# Shaping a nanobody against an Eggerthellaceae endonuclease domain-containing protein

The target is an endonuclease domain-containing protein from Eggerthellaceae: MEKTHRQIMSERAKRLRKEMTRQERKLWYQFLCSYEFPFVTQKVMGNYILDFYCRRLHLSIELDGSQHYEPRGLAYDRVRTTYLECQGIKELRFSNREVDQEFEGVCEVIHREAQSRRPDVMQFQLDFSKLINRS

The starting nanobody, numbered sequentially like the target, is: EVQLVESGGGTVQPGGSLRLSCEVSGTLFINAKLGWDRQAPGKQRELVATIRIFSKPKYADSVKGRFAISRDKDKNTVYLEMNNLKPEDTAVYYCDVKQYPGDTPEEEHSWGQGTQVTVSS

Computed backbone of the complex, before any changes:
Amino acid sequence: MEKTHRQIMSERAKRLRKEMTRQERKLWYQFLCSYEFPFVTQKVMGNYILDFYCRRLHLSIELDGSQHYEPRGLAYDRVRTTYLECQGIKELRFSNREVDQEFEGVCEVIHREAQSRRPDVMQFQLDFSKLINRS
Amino acid sequence: EVQLVESGGGTVQPGGSLRLSCEVSGTLFINAKLGWDRQAPGKQRELVATIRIFSKPKYADSVKGRFAISRDKDKNTVYLEMNNLKPEDTAVYYCDVKQYPGDTPEEEHSWGQGTQVTVSS
């Protein structure tokens, strides 16, 4: 039986979860898995797999040293970034060195972005924008 | 892995206040959940308050509004400020830490020897 695109991407995500890098496991187990908002690992999004994703925050975290099924270059990264922006998803990117050597700073950056994207904060900003734009 | 030393217990009158301190030595990871439990004579240990670095404190219903947990990052110390103390708050109070060291899912849980709080007239 021929596999669908969805089935292929699901199988790829499962493999990536089993083969997470040391830095992915560190970020997950030391910070994201116990965070206030629920992150998931290896989220399939269209033609892409996101390292870490929180739907409630519209926030993706990407580690540059993660495994890929696709060759990565400037053109690929630009298309991926455009796709995520069109979905309203903010992407934070970190190197493996930053995770290994500047871990507290990585977590602080993620935390600050997450807090600015809280649903109640985002709703307040939307309500304020509507008040200003009324005519 | 971490060592915890409580202090600040003692005897106070009902309505009084105490400030417990917990000095932590060793490595605290930013995922750490720090907290206070208590155990009264003949009762099971119960959770009093917890704090994580990136979350708001949480409290048992019986102490909300009266107790406040806080952390001093510079001194690696956790505090429990206890106000409007009642006889039912009499217990041994224990500081504890739960955390995930390194990149594994293995949890570490450490606690101290406790400090006695007695509320009596």

Nothing here is measured at the bench, and every structure and outcome is a computed prediction.

## The CDR3 tip and CDR1

Would swapping the starting design for the D103R variant improve predicted binding?

No, it is a predicted setback. The change turns a negative side chain in the binder's CDR3 into a long, positive one. Neither design settles into a reliable position on the target, so no contacts explain the loss.

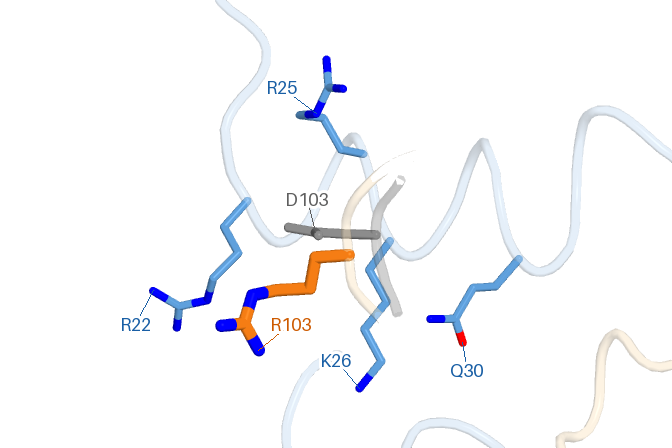
The binder's D103R near target R22, R25, K26 and Q30, with the old side chain gray, the new one orange and target residues blue. The close-ups each come from a single predicted structure, whose polar contacts are dashed; the text counts only contacts that most of the models share.

How does predicted affinity respond to I30R in the binder's CDR1?

It falls. A compact hydrophobic side chain gives way to a flexible, charged one, which is costly to bury. That may be the reason, but the binder's placement remains uncertain.

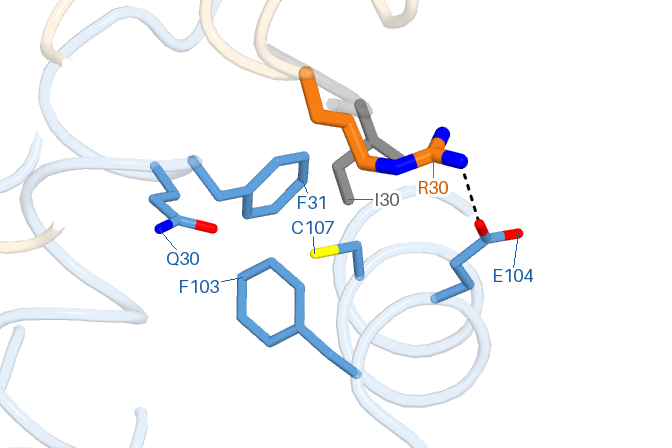
The binder's I30R with target Q30, F31, F103, E104 and C107.

Is predicted binding increased, decreased or unchanged by D103S in the binder?

Decreased, again without a dependable pose. Neutral serine and positive arginine both fare worse than aspartate, which hints that the negative charge is useful.

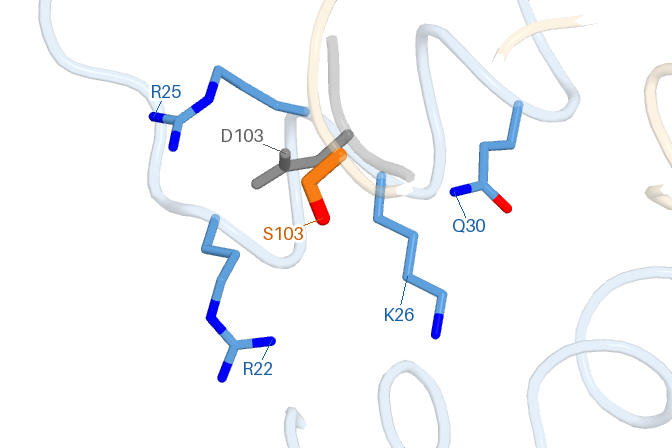
The binder's D103S beside target R22, R25, K26 and Q30.

What happens to modelled affinity when A32P is introduced into the binder's CDR1?

It rises, and the binder now takes up a recognizable position on the target. P32 itself makes no lasting contact. Proline restricts the backbone, so it may help by holding CDR1 in a shape that fits. The A32P variant becomes the best design so far.

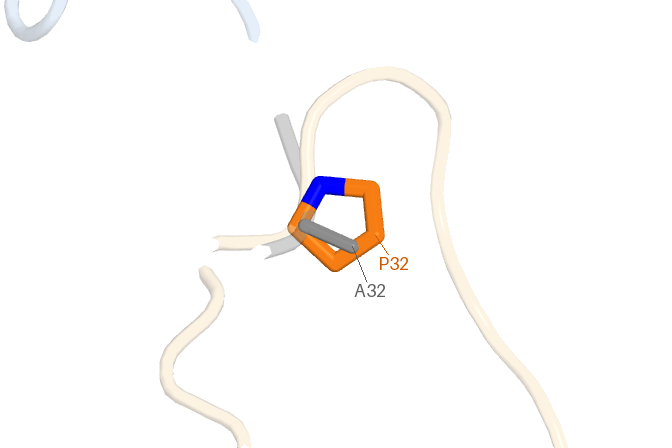
The binder's A32P, with no target residue near enough to draw.

Could you tell me whether the binder's G102N variant is predicted to bind more tightly or more loosely than the best design so far?

More loosely. In CDR3, the backbone of G102 hydrogen-bonds to target Q30, whereas N102 has no steady contact. The binder's D103 picks up a hydrogen bond to that glutamine, evidently without making up the difference. Glycine's small size and flexibility may let this loop approach closely.

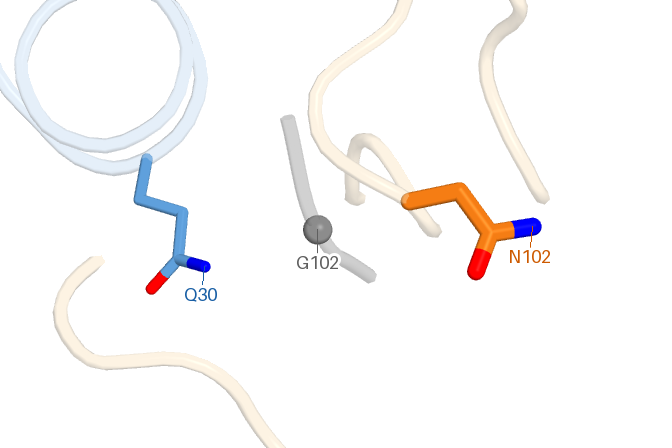
The binder's G102N next to target Q30.

Would the binder's I30Q variant be a predicted improvement on the best design so far?

No, it is a large predicted setback. The binder's I30 rests against target Q30, F103, E104 and C107, and with glutamine in its place the whole pose becomes uncertain. Target F103 and C107 offer a nonpolar surface that probably suits a hydrocarbon side chain better than an amide, a reading that also fits the arginine result.

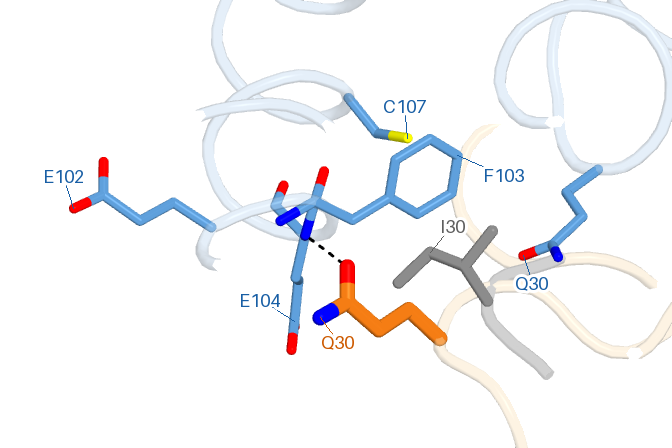
The binder's I30Q among target Q30, E102, F103, E104 and C107.

## The loops along the target's helices

How does predicted affinity change with R52L and P105W together in the binder?

It falls. Beforehand, R52 in CDR2 hydrogen-bonds to target S34, and P105 in CDR3 lies against target Y29. Afterward, the binder has no reliable placement. Leucine's side chain cannot form that hydrogen bond, and tryptophan is far bulkier than proline, so either change could be responsible.

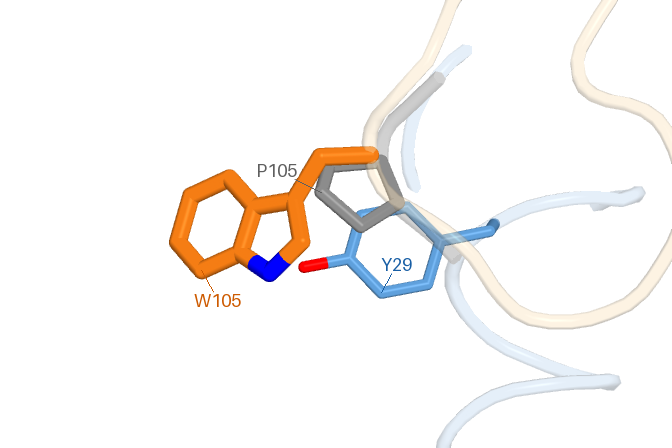
The binder's P105W beside target Y29.

Do F29Y and I30V in the binder's CDR1 leave predicted binding increased, decreased or unchanged?

Increased. The binder's Y29 leans on target Q30 as phenylalanine did, now carrying a hydroxyl that may suit these polar surroundings. The smaller V30 gives up contact with target Q30 but keeps F103, E104 and C107. The contacts offer no clear reason for the gain, and this variant cannot divide the credit. Both changes join A32P in the best design so far.

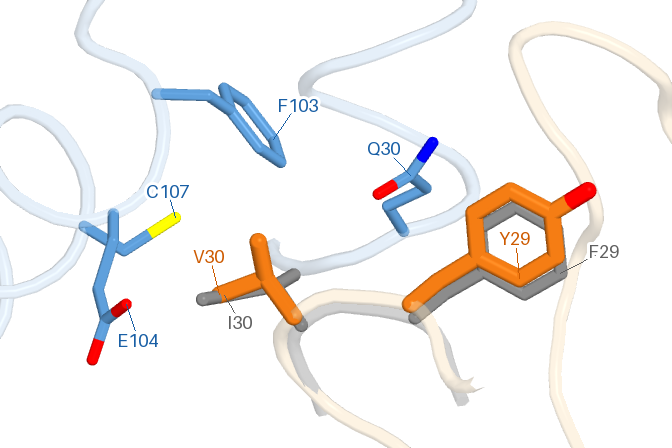
The binder's F29Y and I30V with target Q30, F103, E104 and C107.

What happens to modelled affinity when F54H and Y100T are introduced into the binder?

It falls sharply. In CDR2, F54 nestles against target F31, C107, E108 and H111, while histidine keeps F31 and H111 and trades the others for Y35. In CDR3, Y100 covers target Y29 and C33, while threonine meets Q30 instead.

The binder's P101 gains a backbone hydrogen bond to target Q30, but the binder's Y29 leaves that residue and R52 loses its bond to target S34. Replacing large aromatic rings with smaller, more polar groups probably loosens the fit, though each change's share is unknown.

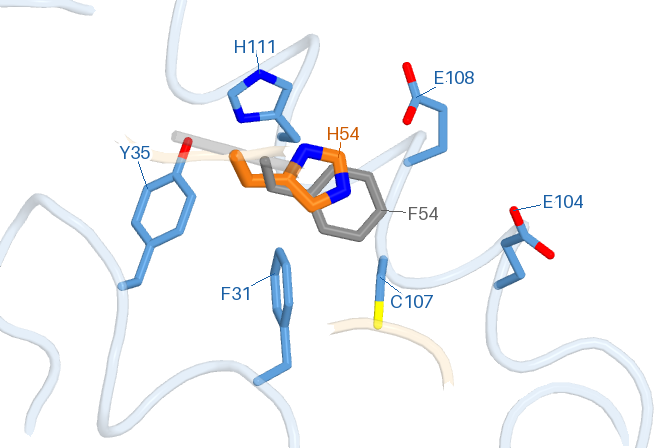
The binder's F54H amid target F31, Y35, E104, C107, E108 and H111.

Is the binder's V30M variant predicted to hold the target more tightly or more loosely than the best design so far?

More loosely. Methionine touches the same target residues as valine: F103, E104 and C107. Elsewhere, the binder's N31 gains a hydrogen bond to target S34, and its Y100 slips off target C33. Hydrophobicity alone seems insufficient here, perhaps because a long, flexible side chain seats the loops differently from a short, branched one.

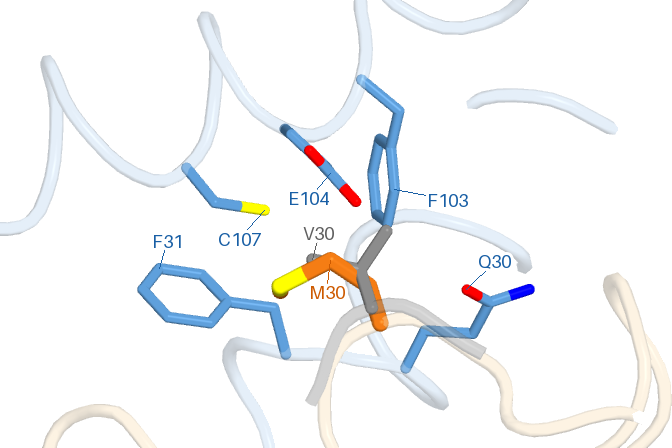
The binder's V30M with target Q30, F31, F103, E104 and C107.

## CDR3 and the edges of the interface

Would swapping the best design so far for the binder's P105S variant improve predicted binding?

No, the model sees a lateral move. Serine sits against target Y29 as proline does, although the binder's D103 loses a backbone hydrogen bond to target R25. The proline ring appears dispensable when another small residue replaces it. P105 stays.

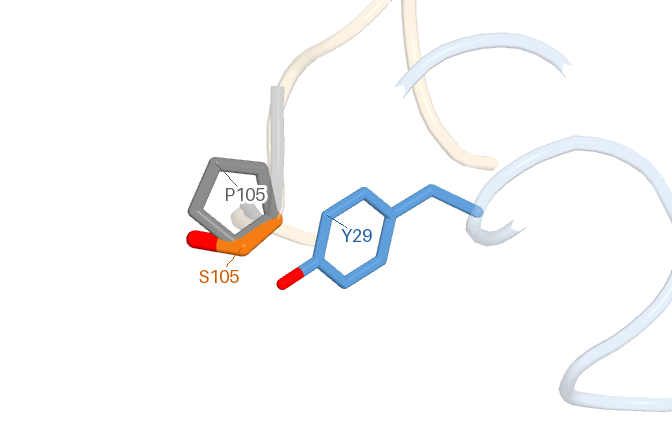
The binder's P105S against target Y29.

How does predicted affinity respond to P101L in the binder's CDR3?

It rises. Proline and leucine both only graze target Q30, so new side-chain packing is an unlikely cause. The difference appears next door, where the binder's Y100 gains a backbone hydrogen bond to target Q30. Removing proline's constraint may let the backbone turn toward that partner. P101L is carried into the best design so far.

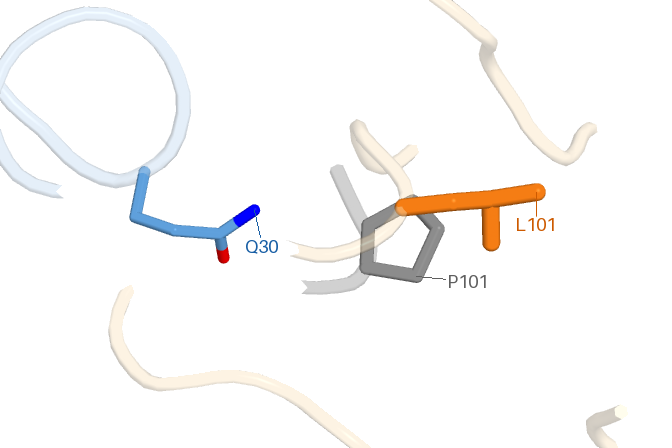
The binder's P101L near target Q30.

Is predicted binding increased, decreased or unchanged by S55G in the binder's CDR2?

Essentially unchanged. Neither serine nor glycine keeps in contact with the target. The binder's V30 gains contact with target Q30, while its K56 comes close to the likewise positive target R118. Extra packing and charge repulsion may offset each other, or both may be minor. S55 stays.

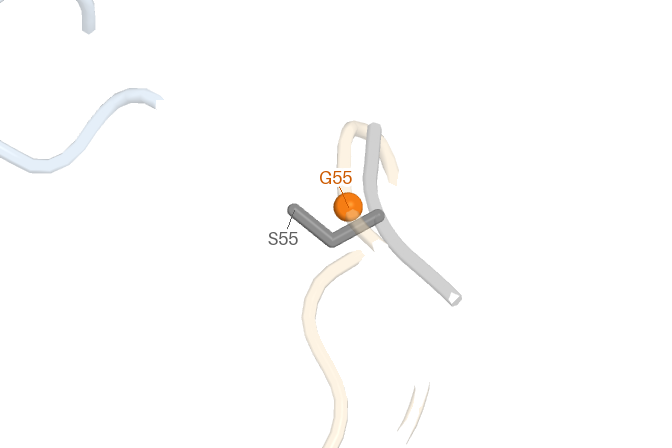
The binder's S55G, with no target residue close enough to show.

What happens to modelled affinity when Y100M is introduced into the binder?

It falls. Methionine keeps the backbone hydrogen bond to target Q30 and the contact with target Y29, but loses C33. Tyrosine's broad ring seems better able to span that surface. The earlier threonine variant also lacked the C33 contact, though it carried a second change.

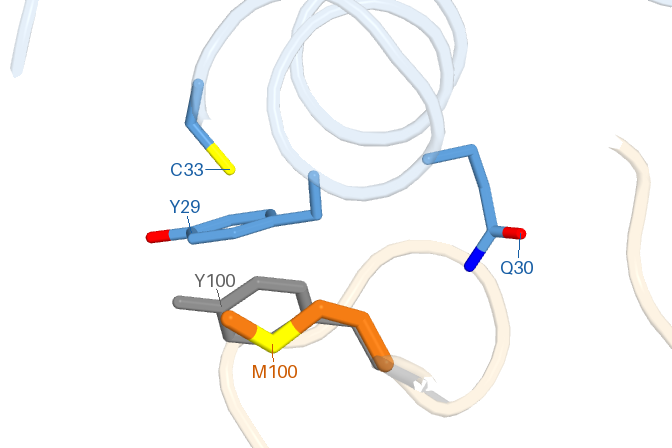
The binder's Y100M with target Y29, Q30 and C33.

With L28I and E107I, is the binder predicted to bind more tightly or more loosely than the best design so far?

Neither, as it is predicted to bind about as well. Position 28 in CDR1 and position 107 in CDR3 have no steady target contact before or after. The binder's R52 loses its hydrogen bond to target S34 at no evident net cost, suggesting that this bond is not essential. Neither change is kept.

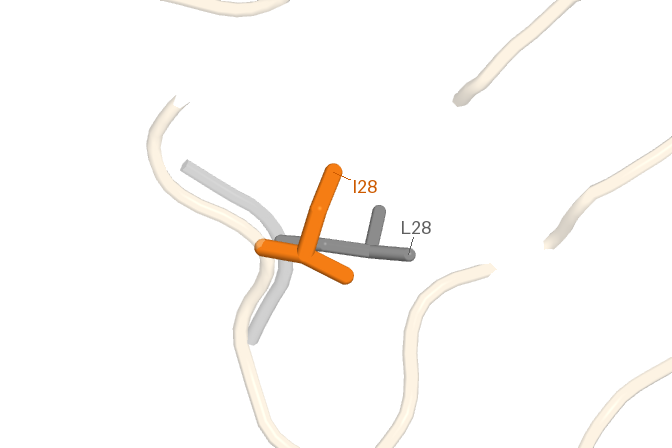
The binder's L28I, with no target residue within drawing range.

## CDR1 and CDR3 around target Q30

Would the binder's V30I variant improve on the best design so far in predicted binding?

No, the prediction is about level, and valine stays. In the current design V30 touches target F103 and E104, and isoleucine keeps these while adding target Q30. Both branched side chains seem to fit. This hints that F29Y drove the earlier paired gain, although P101L has since altered the background.

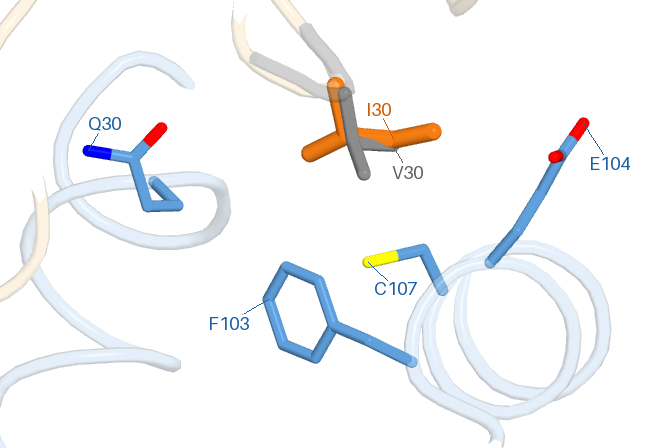
The binder's V30I beside target Q30, F103, E104 and C107.

How does predicted affinity change with N31E and G102T together in the binder?

It falls steeply. In CDR1, N31 lies against target F31, whereas glutamate merely brushes target Q30 and F31. In CDR3, T102 preserves glycine's backbone hydrogen bond to target Q30. The binder's R52 also loses its bond to target S34. A charge beside an aromatic ring may be unfavorable, and threonine may strain a loop suited to glycine, but the effects cannot be separated.

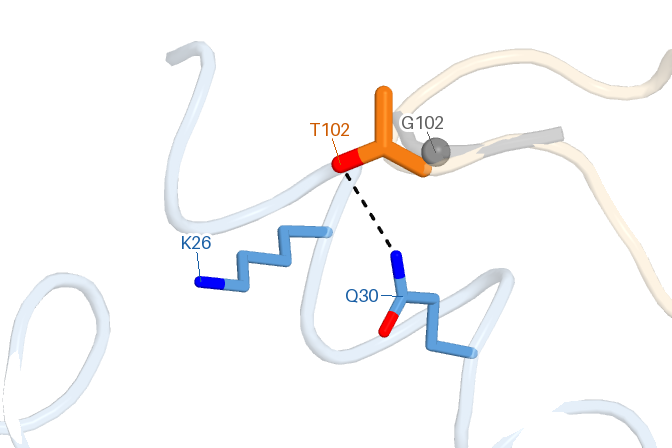
The binder's G102T near target K26 and Q30.

## The whole interface

The best design overall carries F29Y, I30V, A32P and P101L. It is predicted to bind far better than the start, with moderate confidence in the modelled interface.

Its sequence is: EVQLVESGGGTVQPGGSLRLSCEVSGTLYVNPKLGWDRQAPGKQRELVATIRIFSKPKYADSVKGRFAISRDKDKNTVYLEMNNLKPEDTAVYYCDVKQYLGDTPEEEHSWGQGTQVTVSS

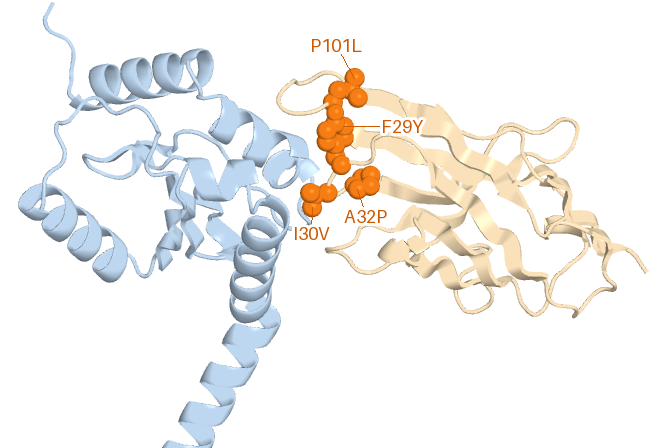
The final complex, with the target pale blue, the binder pale orange and side chains that differ from the start as orange spheres.

What do the predictions favor in a binder for this target?

They favor a branched hydrophobic residue, valine or isoleucine, at binder position 30 against target F103 and E104. Aromatic rings cover the neighboring surfaces: binder Y100 on target Y29 and C33, binder Y29 on target Q30, and binder F54 on target F31, C107, E108 and H111. The case for tyrosine at 100 is the most direct, since it is also replaced on its own. Neutral binder N31 adds packing on target F31.

Backbone shape appears to matter too. The predictions prefer proline at binder position 32, leucine over proline at 101 and glycine at 102, an arrangement in which the backbones of binder Y100 and G102 hydrogen-bond to target Q30. At binder position 105, proline or serine serves against target Y29.

Charges pair up in the final model. Binder D103 lies among target R22, R25 and K26 and forms a salt bridge with R25, which plausibly explains the preference for aspartate. Framework K73 forms a salt bridge with target E104, though no variant tests it, and the bond from binder R52 to target S34 seems optional.

The predictions argue against polar or long side chains at binder position 30, giving up the ring at 100, adding a side chain at 102 and removing the negative charge at 103. They also disfavor F54H, N31E, R52L and P105W, though each is seen only as part of a pair.